# A nanobody against the winged helix-turn-helix domain of an ArnR1-like protein

The target is an ArnR1-like winged helix-turn-helix domain-containing protein from Thermoplasmata, and the binder is a nanobody, a single antibody domain that recognizes its partner mainly through three loops, CDR1, CDR2 and CDR3. Structures and outcomes alike are computed here, not measured.

Target sequence: MADHHVMEKPDLYVVSRLLDRLWRQNGPMLKTRLQVASNINYDVFKKYLVWMTEHGLVRIEDSDDGHERVVLTQKGEQAYAKLINWINEVIHNRAPT

Starting design: DVQLVESGGGLVQAGGSLRLSCAASGFTLSKSTQYWGRQAPGKGREWVSGIFPESGVKAYASSVKGRFTISRDNAKNTLYLQMNNLKPEDTALYYCVKRTWEKDDDTGYEILKNYWGQGTQVTVSS

Co-folded model of the target and the binder:
Amino acid sequence: MADHHVMEKPDLYVVSRLLDRLWRQNGPMLKTRLQVASNINYDVFKKYLVWMTEHGLVRIEDSDDGHERVVLTQKGEQAYAKLINWINEVIHNRAPT
Amino acid sequence: DVQLVESGGGLVQAGGSLRLSCAASGFTLSKSTQYWGRQAPGKGREWVSGIFPESGVKAYASSVKGRFTISRDNAKNTLYLQMNNLKPEDTALYYCVKRTWEKDDDTGYEILKNYWGQGTQVTVSS
């Protein structure tokens, strides 16, 4: 039997916003730049970054300049696409064809 | 071979409209993500609008939202960007991009690889 330890459930709008910034960047993004672009305070941003890394949506890259960069994974891109599609279908209601 | 050929650029006065086309060959548009980007003289590249495979969910940069519309004609394997209410700051070389995830043998991760068109120039006069 596996115990599930969930200390905090993420706000999916926050997750979607972080994935959106990374998706639009189209490449590795400085950690500080992602935090600023997402308009999230540092303590909250750190928690989301950990959660997203644990779930394989992003990874952290060290670079030659000594700064960490956040990299969107393929799983992260697929998750972003699903979140946006769900939001459009459920929350914003699509017009009938 | 993957090819992307943009067309439809030109000179237009502020407030005008243009429709850009990106003819794709060597792959099926509906099975991958594409986006339009632009590069103004002396500036870095800017992501403008993207479209996801299958579902066709669309996203826009805040600077163009409500004015530009991305679309895809699967029968013609062609991507479009309808640009309305053009402003001088929209002046740029516009290019389409195919996003592809490829496994990197060294790290084992899927890495993002982009295939670029040569672009089509849009110039908006005041």

Residues are numbered sequentially along each chain, so binder positions do not follow antibody numbering schemes.

In the starting model, the nanobody sits over two neighboring parts of the target. One is the stretch from L22 to G27, where a helix ends in a loop and W23 and N26 are exposed to the binder. The other is the helix that carries E77, Y80, A81, I84 and N85, together with the strand and loop residues just before it, V71 to T73. Binder CDR1 contributes T33, which packs against target W23, and Y35, which packs against and hydrogen-bonds to target N26. From CDR2, F52 lies against W23, E77, Y80 and A81, while V57 reaches I84 and N85. CDR3 supplies R99, which forms a salt bridge with E77 and a hydrogen bond to N26, and W101, which covers T73, Q74 and E77. Each candidate below modifies the working design, meaning the best-ranked design up to that point.

## 1. L112N

The first mutation replaces L112, a CDR3 leucine that packs against target N26, with asparagine. The exchange trades a greasy side chain for a polar one of similar size beside a polar target residue.

The candidate is predicted to bind about as well as the starting design, which therefore remains the working design. In the model N112 makes only slight contact with N26, while binder R99 shifts to pack on W23 and hydrogen-bond to its backbone. That gain may offset the weaker contact at 112.

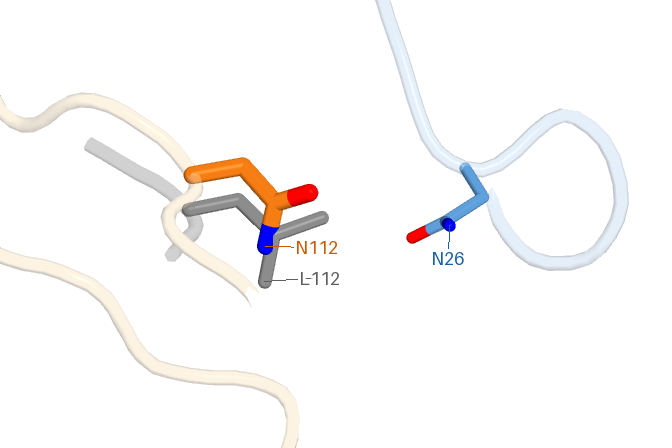
Close-up of L112N, with the old side chain in gray, the new one in orange and target residue N26 in blue. Only one of the repeated predictions is pictured each time, with dashes for its possible hydrogen bonds; the text counts only contacts that most of the models share.

## 2. W101Y

W101 lies in CDR3, where it packs on target T73, Q74 and E77 and hydrogen-bonds to E77. The mutation to tyrosine keeps an aromatic ring but makes it smaller and gives it a hydroxyl group.

This candidate ranks better in the predictions and becomes the working design. Y101 keeps its hydrogen bond to E77 and its packing on T73 and Q74, and adds a hydrogen bond to the backbone of L72. Elsewhere, R99 exchanges its bond to N26 for bonds to the backbones of W23 and Q25, and F52 gains contact with I84. A likely reason for the gain is that tyrosine combines an aromatic surface with more polar character at a site that offers both kinds of contact.

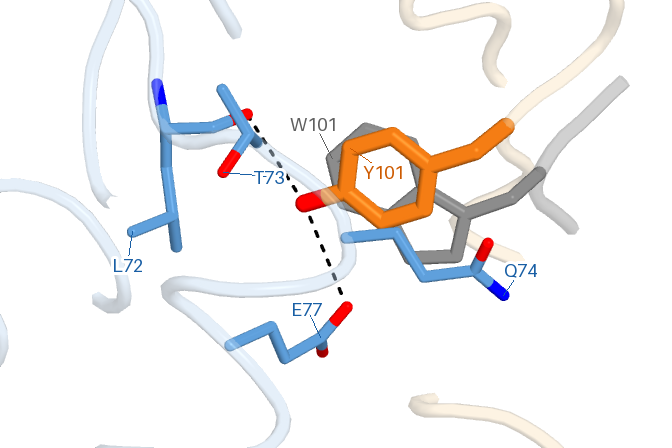
Close-up of W101Y, with target residues L72, T73, Q74 and E77.

## 3. V57F

V57, in CDR2, packs on target I84. Phenylalanine at this position presents a larger hydrophobic surface to the same isoleucine.

Predicted affinity is essentially unchanged, and the working design stays as it is. F57 still packs on I84 and gains no further steady partner, so the added bulk appears to find little new surface to cover.

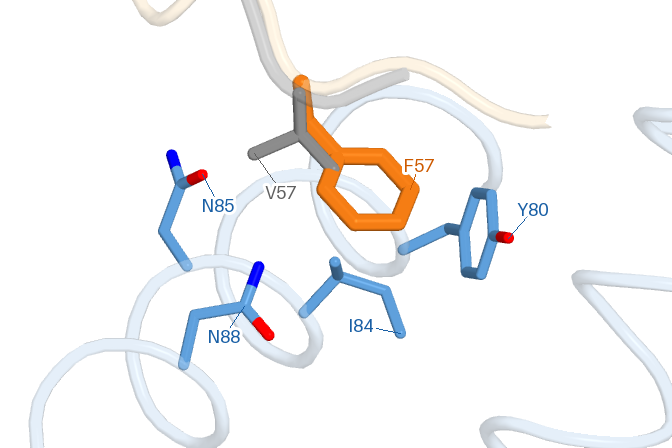
Close-up of V57F, with target residues Y80, I84, N85 and N88.

## 4. Y101L

This mutation returns to position 101, where the tyrosine now hydrogen-bonds to E77 and to the backbone of L72 while packing on T73 and Q74. Leucine is hydrophobic, but has neither an aromatic ring nor a hydroxyl.

The candidate is predicted to weaken binding severely, so Y101 is retained. The model no longer places the nanobody reliably on the target, and contacts for L101 cannot be read from it. The loss probably reflects the missing ring and polar group, since leucine can replace neither.

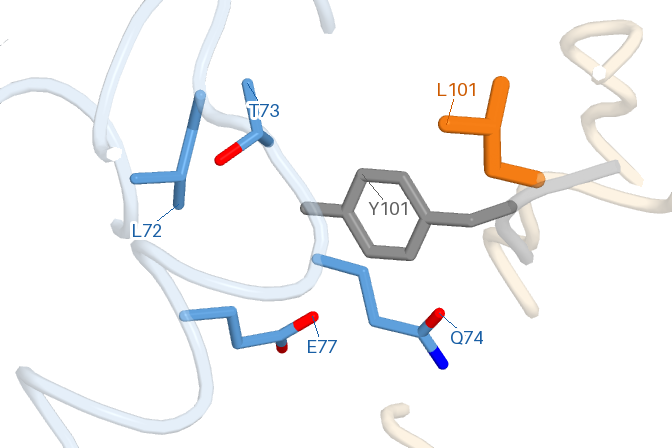
Close-up of Y101L, the variant laid onto the earlier design's pose, with target residues L72, T73, Q74 and E77.

## 5. Y101E

The same tyrosine, with the same contacts to L72, T73, Q74 and E77, is now exchanged for glutamate. The new side chain is polar and flexible, and carries a negative charge.

Predicted affinity falls sharply, and the working design is unchanged. Here too the placement is too uncertain to assign contacts. Glutamate lacks the aromatic surface and brings a negative charge near target E77, which is itself acidic; both are plausible causes.

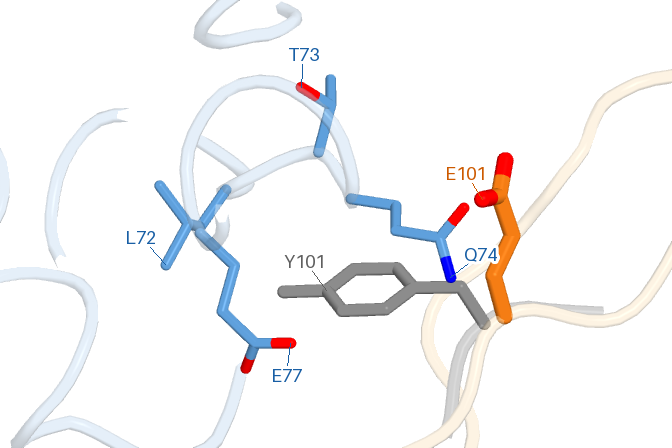
Close-up of Y101E, with target residues L72, T73, Q74 and E77.

## 6. Y35F and Y101D

Two mutations come together. In CDR1, Y35F removes the hydroxyl from a tyrosine that packs on and hydrogen-bonds to target N26. In CDR3, Y101D replaces the tyrosine that contacts L72, T73, Q74 and E77 with a short acidic side chain.

The pair ranks far worse than the working design and is not carried forward. No dependable interface emerges for either new residue. The aspartate shares glutamate's charge and lack of a ring, so it may well contribute, but the pair does not show how much Y35F matters.

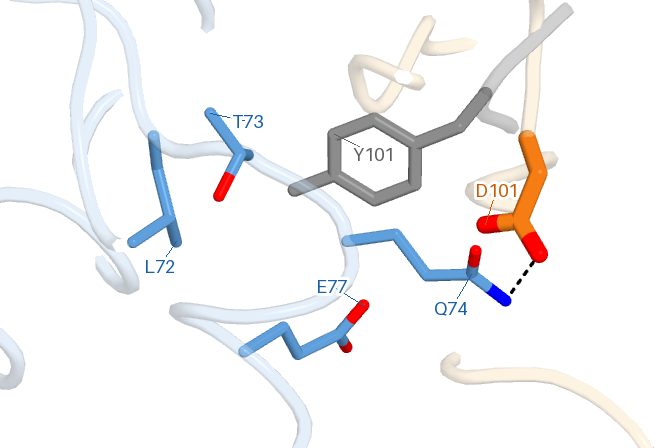
Close-up of Y101D, with target residues L72, T73, Q74 and E77.

## 7. G50S

G50, in CDR2, comes only marginally close to target W23. Serine adds a small polar side chain at that edge.

The candidate is expected to bind about equally well, and the working design keeps its glycine. S50 does pack on W23, F52 touches E77, V57 reaches N85 and R99 bonds to N26. Against this, R99 loses its bonds to the backbones of W23 and Q25, and the backbone of Y60 loses its bond to R24. These gains and losses may roughly cancel.

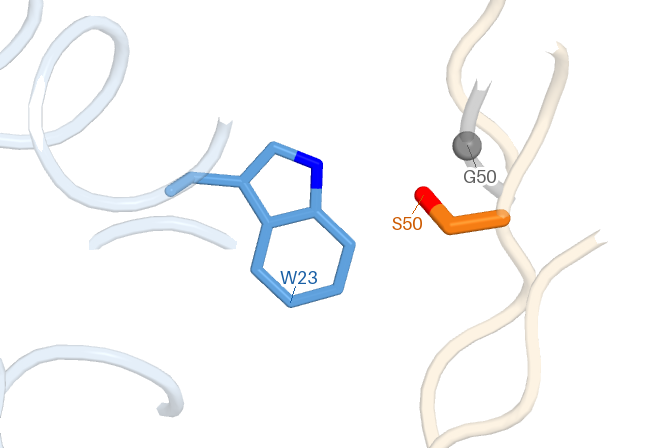
Close-up of G50S, with target residue W23.

## 8. Y35H

Y35 packs on target N26 and hydrogen-bonds to it. Histidine is a smaller aromatic residue that can still form hydrogen bonds.

The mutation is predicted to strengthen binding, and H35 enters the working design. Its contacts move from N26 to W23, where it packs on the side chain and hydrogen-bonds to the backbone. V97 now packs on N26 and Y101 on L72, although Y101 gives up its bond to E77 and the Y60 backbone its bond to R24. The smaller ring may suit the space beside W23 better.

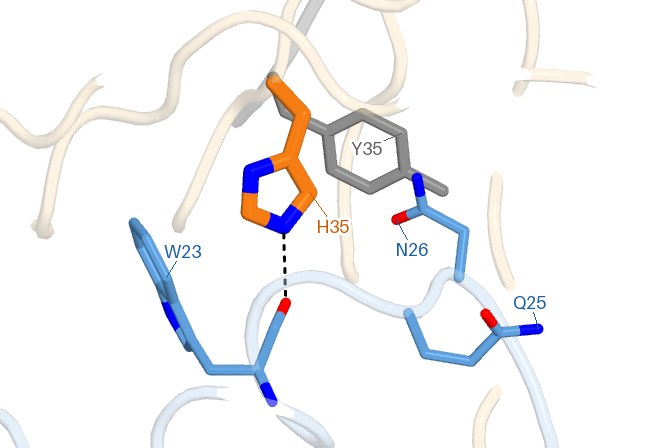
Close-up of Y35H, with target residues W23, Q25 and N26.

## 9. I111K

I111 sits in CDR3 and only grazes target R59. Lysine replaces its hydrophobic side chain with a long, positively charged one.

The computed ranking hardly moves, and isoleucine stays. K111 has no lasting contact with the target. With so little contact at this position before or after, a small effect is unsurprising, and a positive charge has no obvious partner in the nearby arginine.

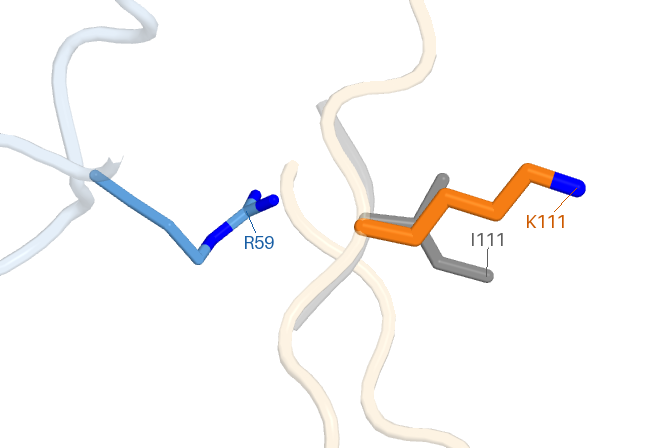
Close-up of I111K, with target residue R59.

## 10. I51M and Y101D

I51, a CDR2 residue with only a slight touch on target W23, becomes methionine. At the same time Y101, which packs on L72, T73, Q74 and E77 and hydrogen-bonds to the L72 backbone, becomes aspartate.

Together these mutations are expected to reduce affinity drastically, and neither is kept. The model gives no credible position for either side chain. Loss of the aromatic ring at 101 is a plausible contributor, but the effect of I51M cannot be separated from it.

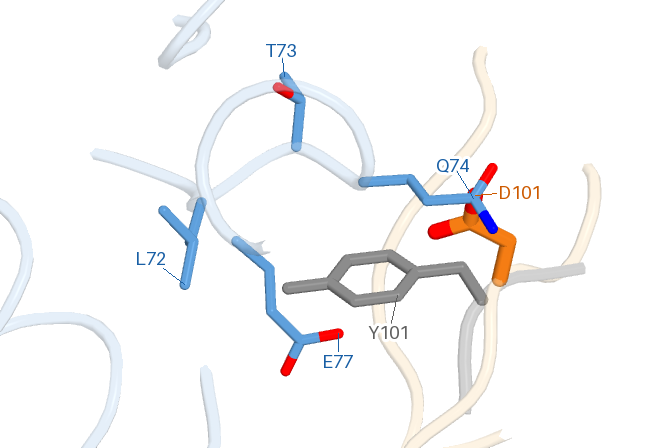
Close-up of Y101D, with target residues L72, T73, Q74 and E77.

## 11. A59G and Y109K

A59, in CDR2, packs on target W23, and its mutation to glycine removes the side chain. Y109, in CDR3, has no steady target contact and is changed to lysine.

The double mutant ranks better by prediction, and both changes join the working design. The contacts do not explain why: neither G59 nor K109 holds a steady contact, and V97 loses its packing on N26. The benefit belongs to the pair, since neither mutation is examined alone.

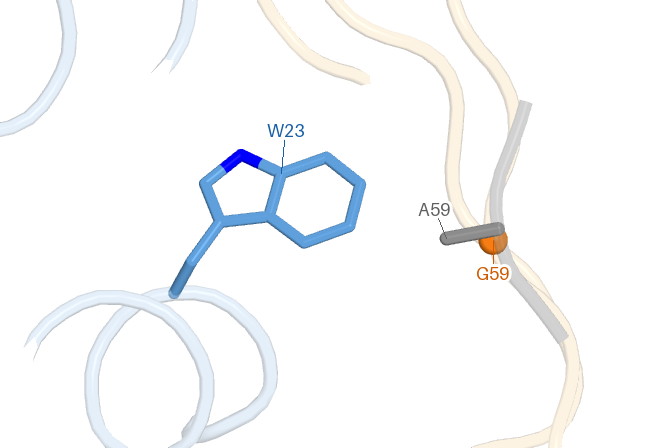
Close-up of A59G, with target residue W23.

## 12. S55Y

S55 lies in CDR2 and just reaches target N85. Tyrosine offers a much larger aromatic side chain at this edge of the helix.

Despite the extra size, predicted binding stays level, and S55 remains in the working design. Y55 packs on A81, K82 and N85, while W47 gains contact with W23, F52 with E77 and V97 with N26. Why these additional contacts bring no predicted benefit is not evident from the model.

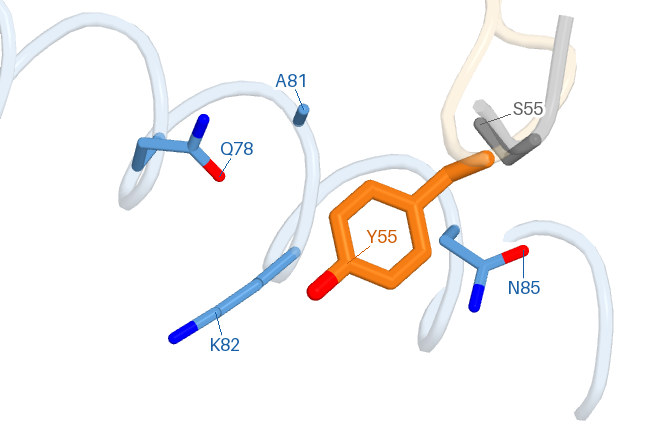
Close-up of S55Y, with target residues Q78, A81, K82 and N85.

## 13. T33N and R99Y

T33, in CDR1, packs on target W23 and hydrogen-bonds to W23 and E77; asparagine is a slightly larger polar replacement. R99, in CDR3, packs on W23, bonds to the backbones of W23 and Q25, and forms a salt bridge with E77. Tyrosine there is aromatic but uncharged.

The pair is predicted to weaken binding, and the working design keeps T33 and R99. N33 preserves both hydrogen bonds and packs on E77. Y99 packs on N26 instead, without the salt bridge. H35 and W47 gain contacts with N26 and W23 respectively, while W116 leaves N26. Losing the positive charge opposite E77 is a likely cost, though the two mutations are not separated.

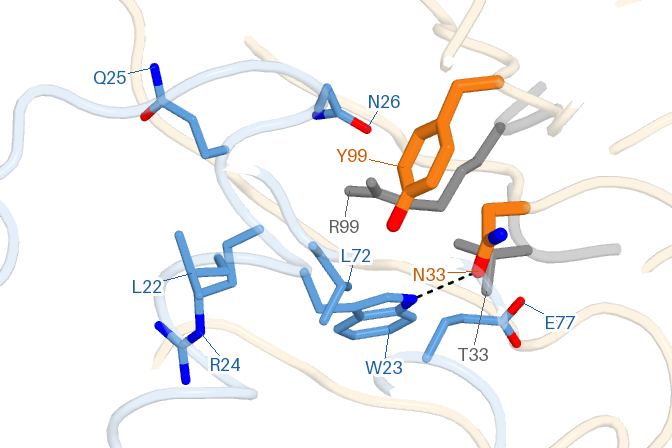
Close-up of R99Y and T33N, with target residues L22, W23, R24, Q25, N26, L72 and E77.

## 14. Y101E

Glutamate is placed at position 101 once more, now alongside H35, G59 and K109. The tyrosine it replaces packs on target L72, T73 and Q74 and hydrogen-bonds to the backbones of L72 and T73.

The candidate ranks far worse in the predictions, so Y101 stays. As before, the modelled arrangement is too unsure to yield contacts. The altered surroundings do not rescue glutamate, which is consistent with a need for an aromatic residue here.

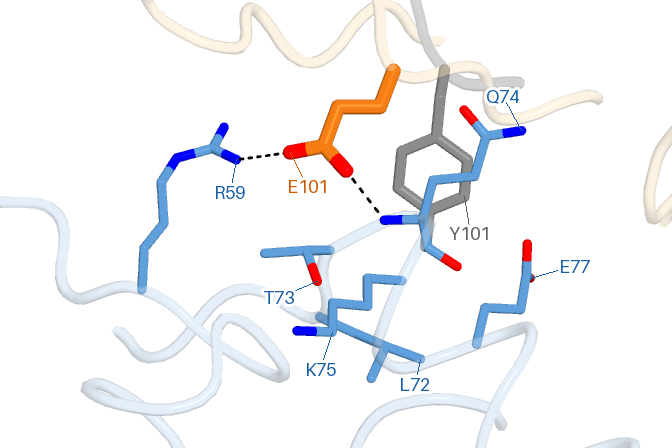
Close-up of Y101E, with target residues R59, L72, T73, Q74, K75 and E77.

## 15. E110W

E110, in CDR3, forms a salt bridge with target R59, packs on T73 and Q74, and hydrogen-bonds to the backbone of Q74. Its own backbone also bonds to R59. Tryptophan brings a large aromatic side chain without a charge.

Predicted affinity drops steeply, and E110 is retained. The nanobody shifts on the target, and W110 keeps only the backbone bond to R59. V57 loses I84, L112 loses V71, and Y101 loses its bond to the T73 backbone. The neutral tryptophan cannot replace the salt bridge, which probably accounts for part of the loss.

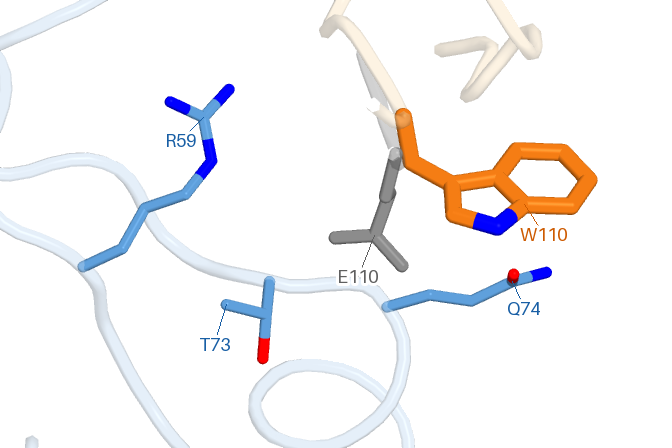
Close-up of E110W, with target residues R59, T73 and Q74.

## 16. H35Y

This mutation puts the original tyrosine back at position 35. The histidine it removes packs on target W23 and hydrogen-bonds to its backbone.

The reversal is expected to hurt binding badly, and H35 stays in the working design. Y35 bonds to N26 again, and W47 packs on W23, but T33 loses its bond to W23, Y101 its bond to the T73 backbone, and E110 its salt bridge with R59. The bond to N26 apparently does not compensate for the contacts lost around W23 and beyond.

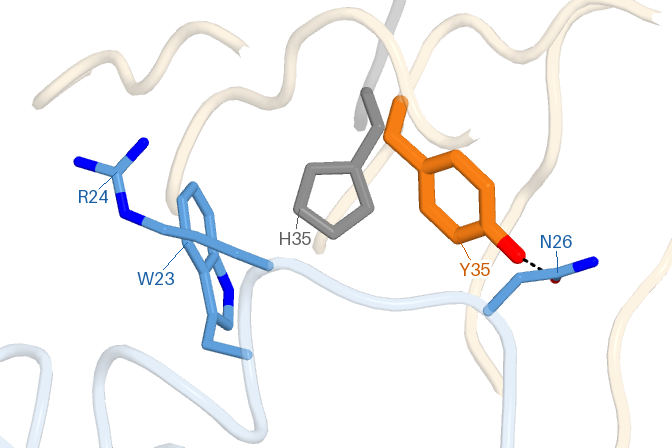
Close-up of H35Y, with target residues W23, R24 and N26.

## 17. I111K

Lysine is tried again in place of I111, which still only skims target R59, this time with G59 and K109 present.

Its predicted binding is on a par with that of the working design, which keeps isoleucine. K111 likewise makes no more than a passing contact with R59, so the position still appears peripheral.

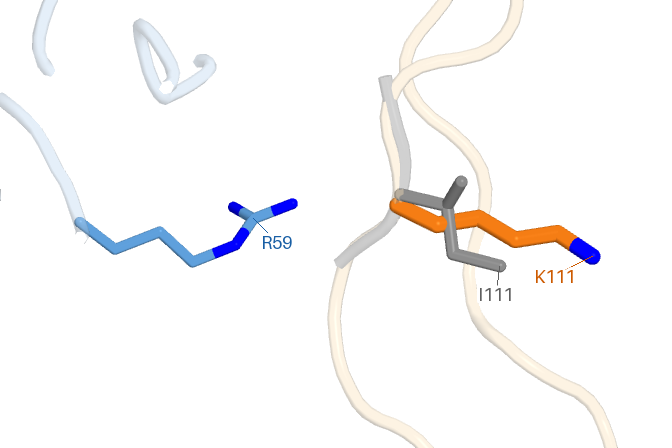
Close-up of I111K, with target residue R59.

## The final design

The best-ranked design carries W101Y, Y35H, A59G and Y109K, and its predicted binding is far stronger than that of the starting design. Confidence in the modelled interface is moderate.

Final design: DVQLVESGGGLVQAGGSLRLSCAASGFTLSKSTQHWGRQAPGKGREWVSGIFPESGVKGYASSVKGRFTISRDNAKNTLYLQMNNLKPEDTALYYCVKRTYEKDDDTGKEILKNYWGQGTQVTVSS

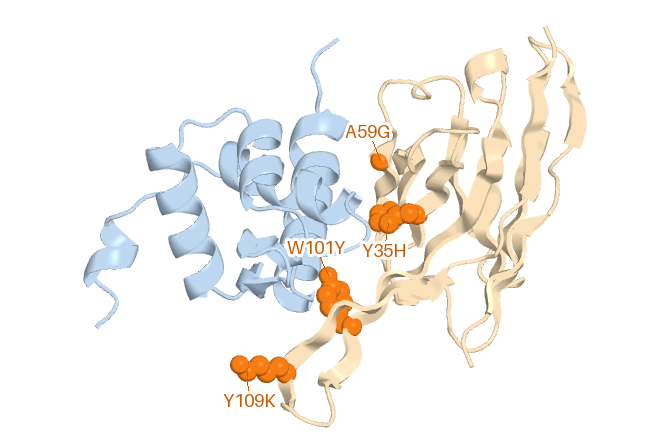
The whole final complex, with the target in pale blue, the binder in pale orange and the side chains that differ from the start as orange spheres.

## What this target wants from a binder

The predictions favor a binder that holds target W23 from several sides while engaging E77, the L72 to Q74 stretch and R59. Position 101 calls for an aromatic side chain, preferably tyrosine. Tryptophan is workable but ranks lower, whereas leucine and glutamate are strongly disfavored. Aspartate also fares badly, though only in combination with other mutations.

At position 35, the predictions favor histidine, which contacts W23, over tyrosine, which turns to N26; the comparison points the same way in both directions. Phenylalanine remains unresolved because it appears only beside Y101D. Position 110 favors a negative charge that can pair with target R59, and a bulky neutral tryptophan is best avoided. A positive charge at 99 fits target E77, and T33 supports the same area, but the evidence against changing them comes from a joint mutation.

F52 and V57 supply hydrophobic contact with W23 and the helix through Y80, A81, I84 and N85. F52 is never varied, so its importance is inferred from contacts alone. Enlarging V57 brings no predicted gain, nor do the tested changes at 50, 55, 111 and 112, although the last was tried only in the starting design. Glycine at 59 with lysine at 109 is favored as a pair, for reasons the contacts leave open. Overall, the predictions reward well-matched ring size and charge more than added bulk or extra contacts at the rim.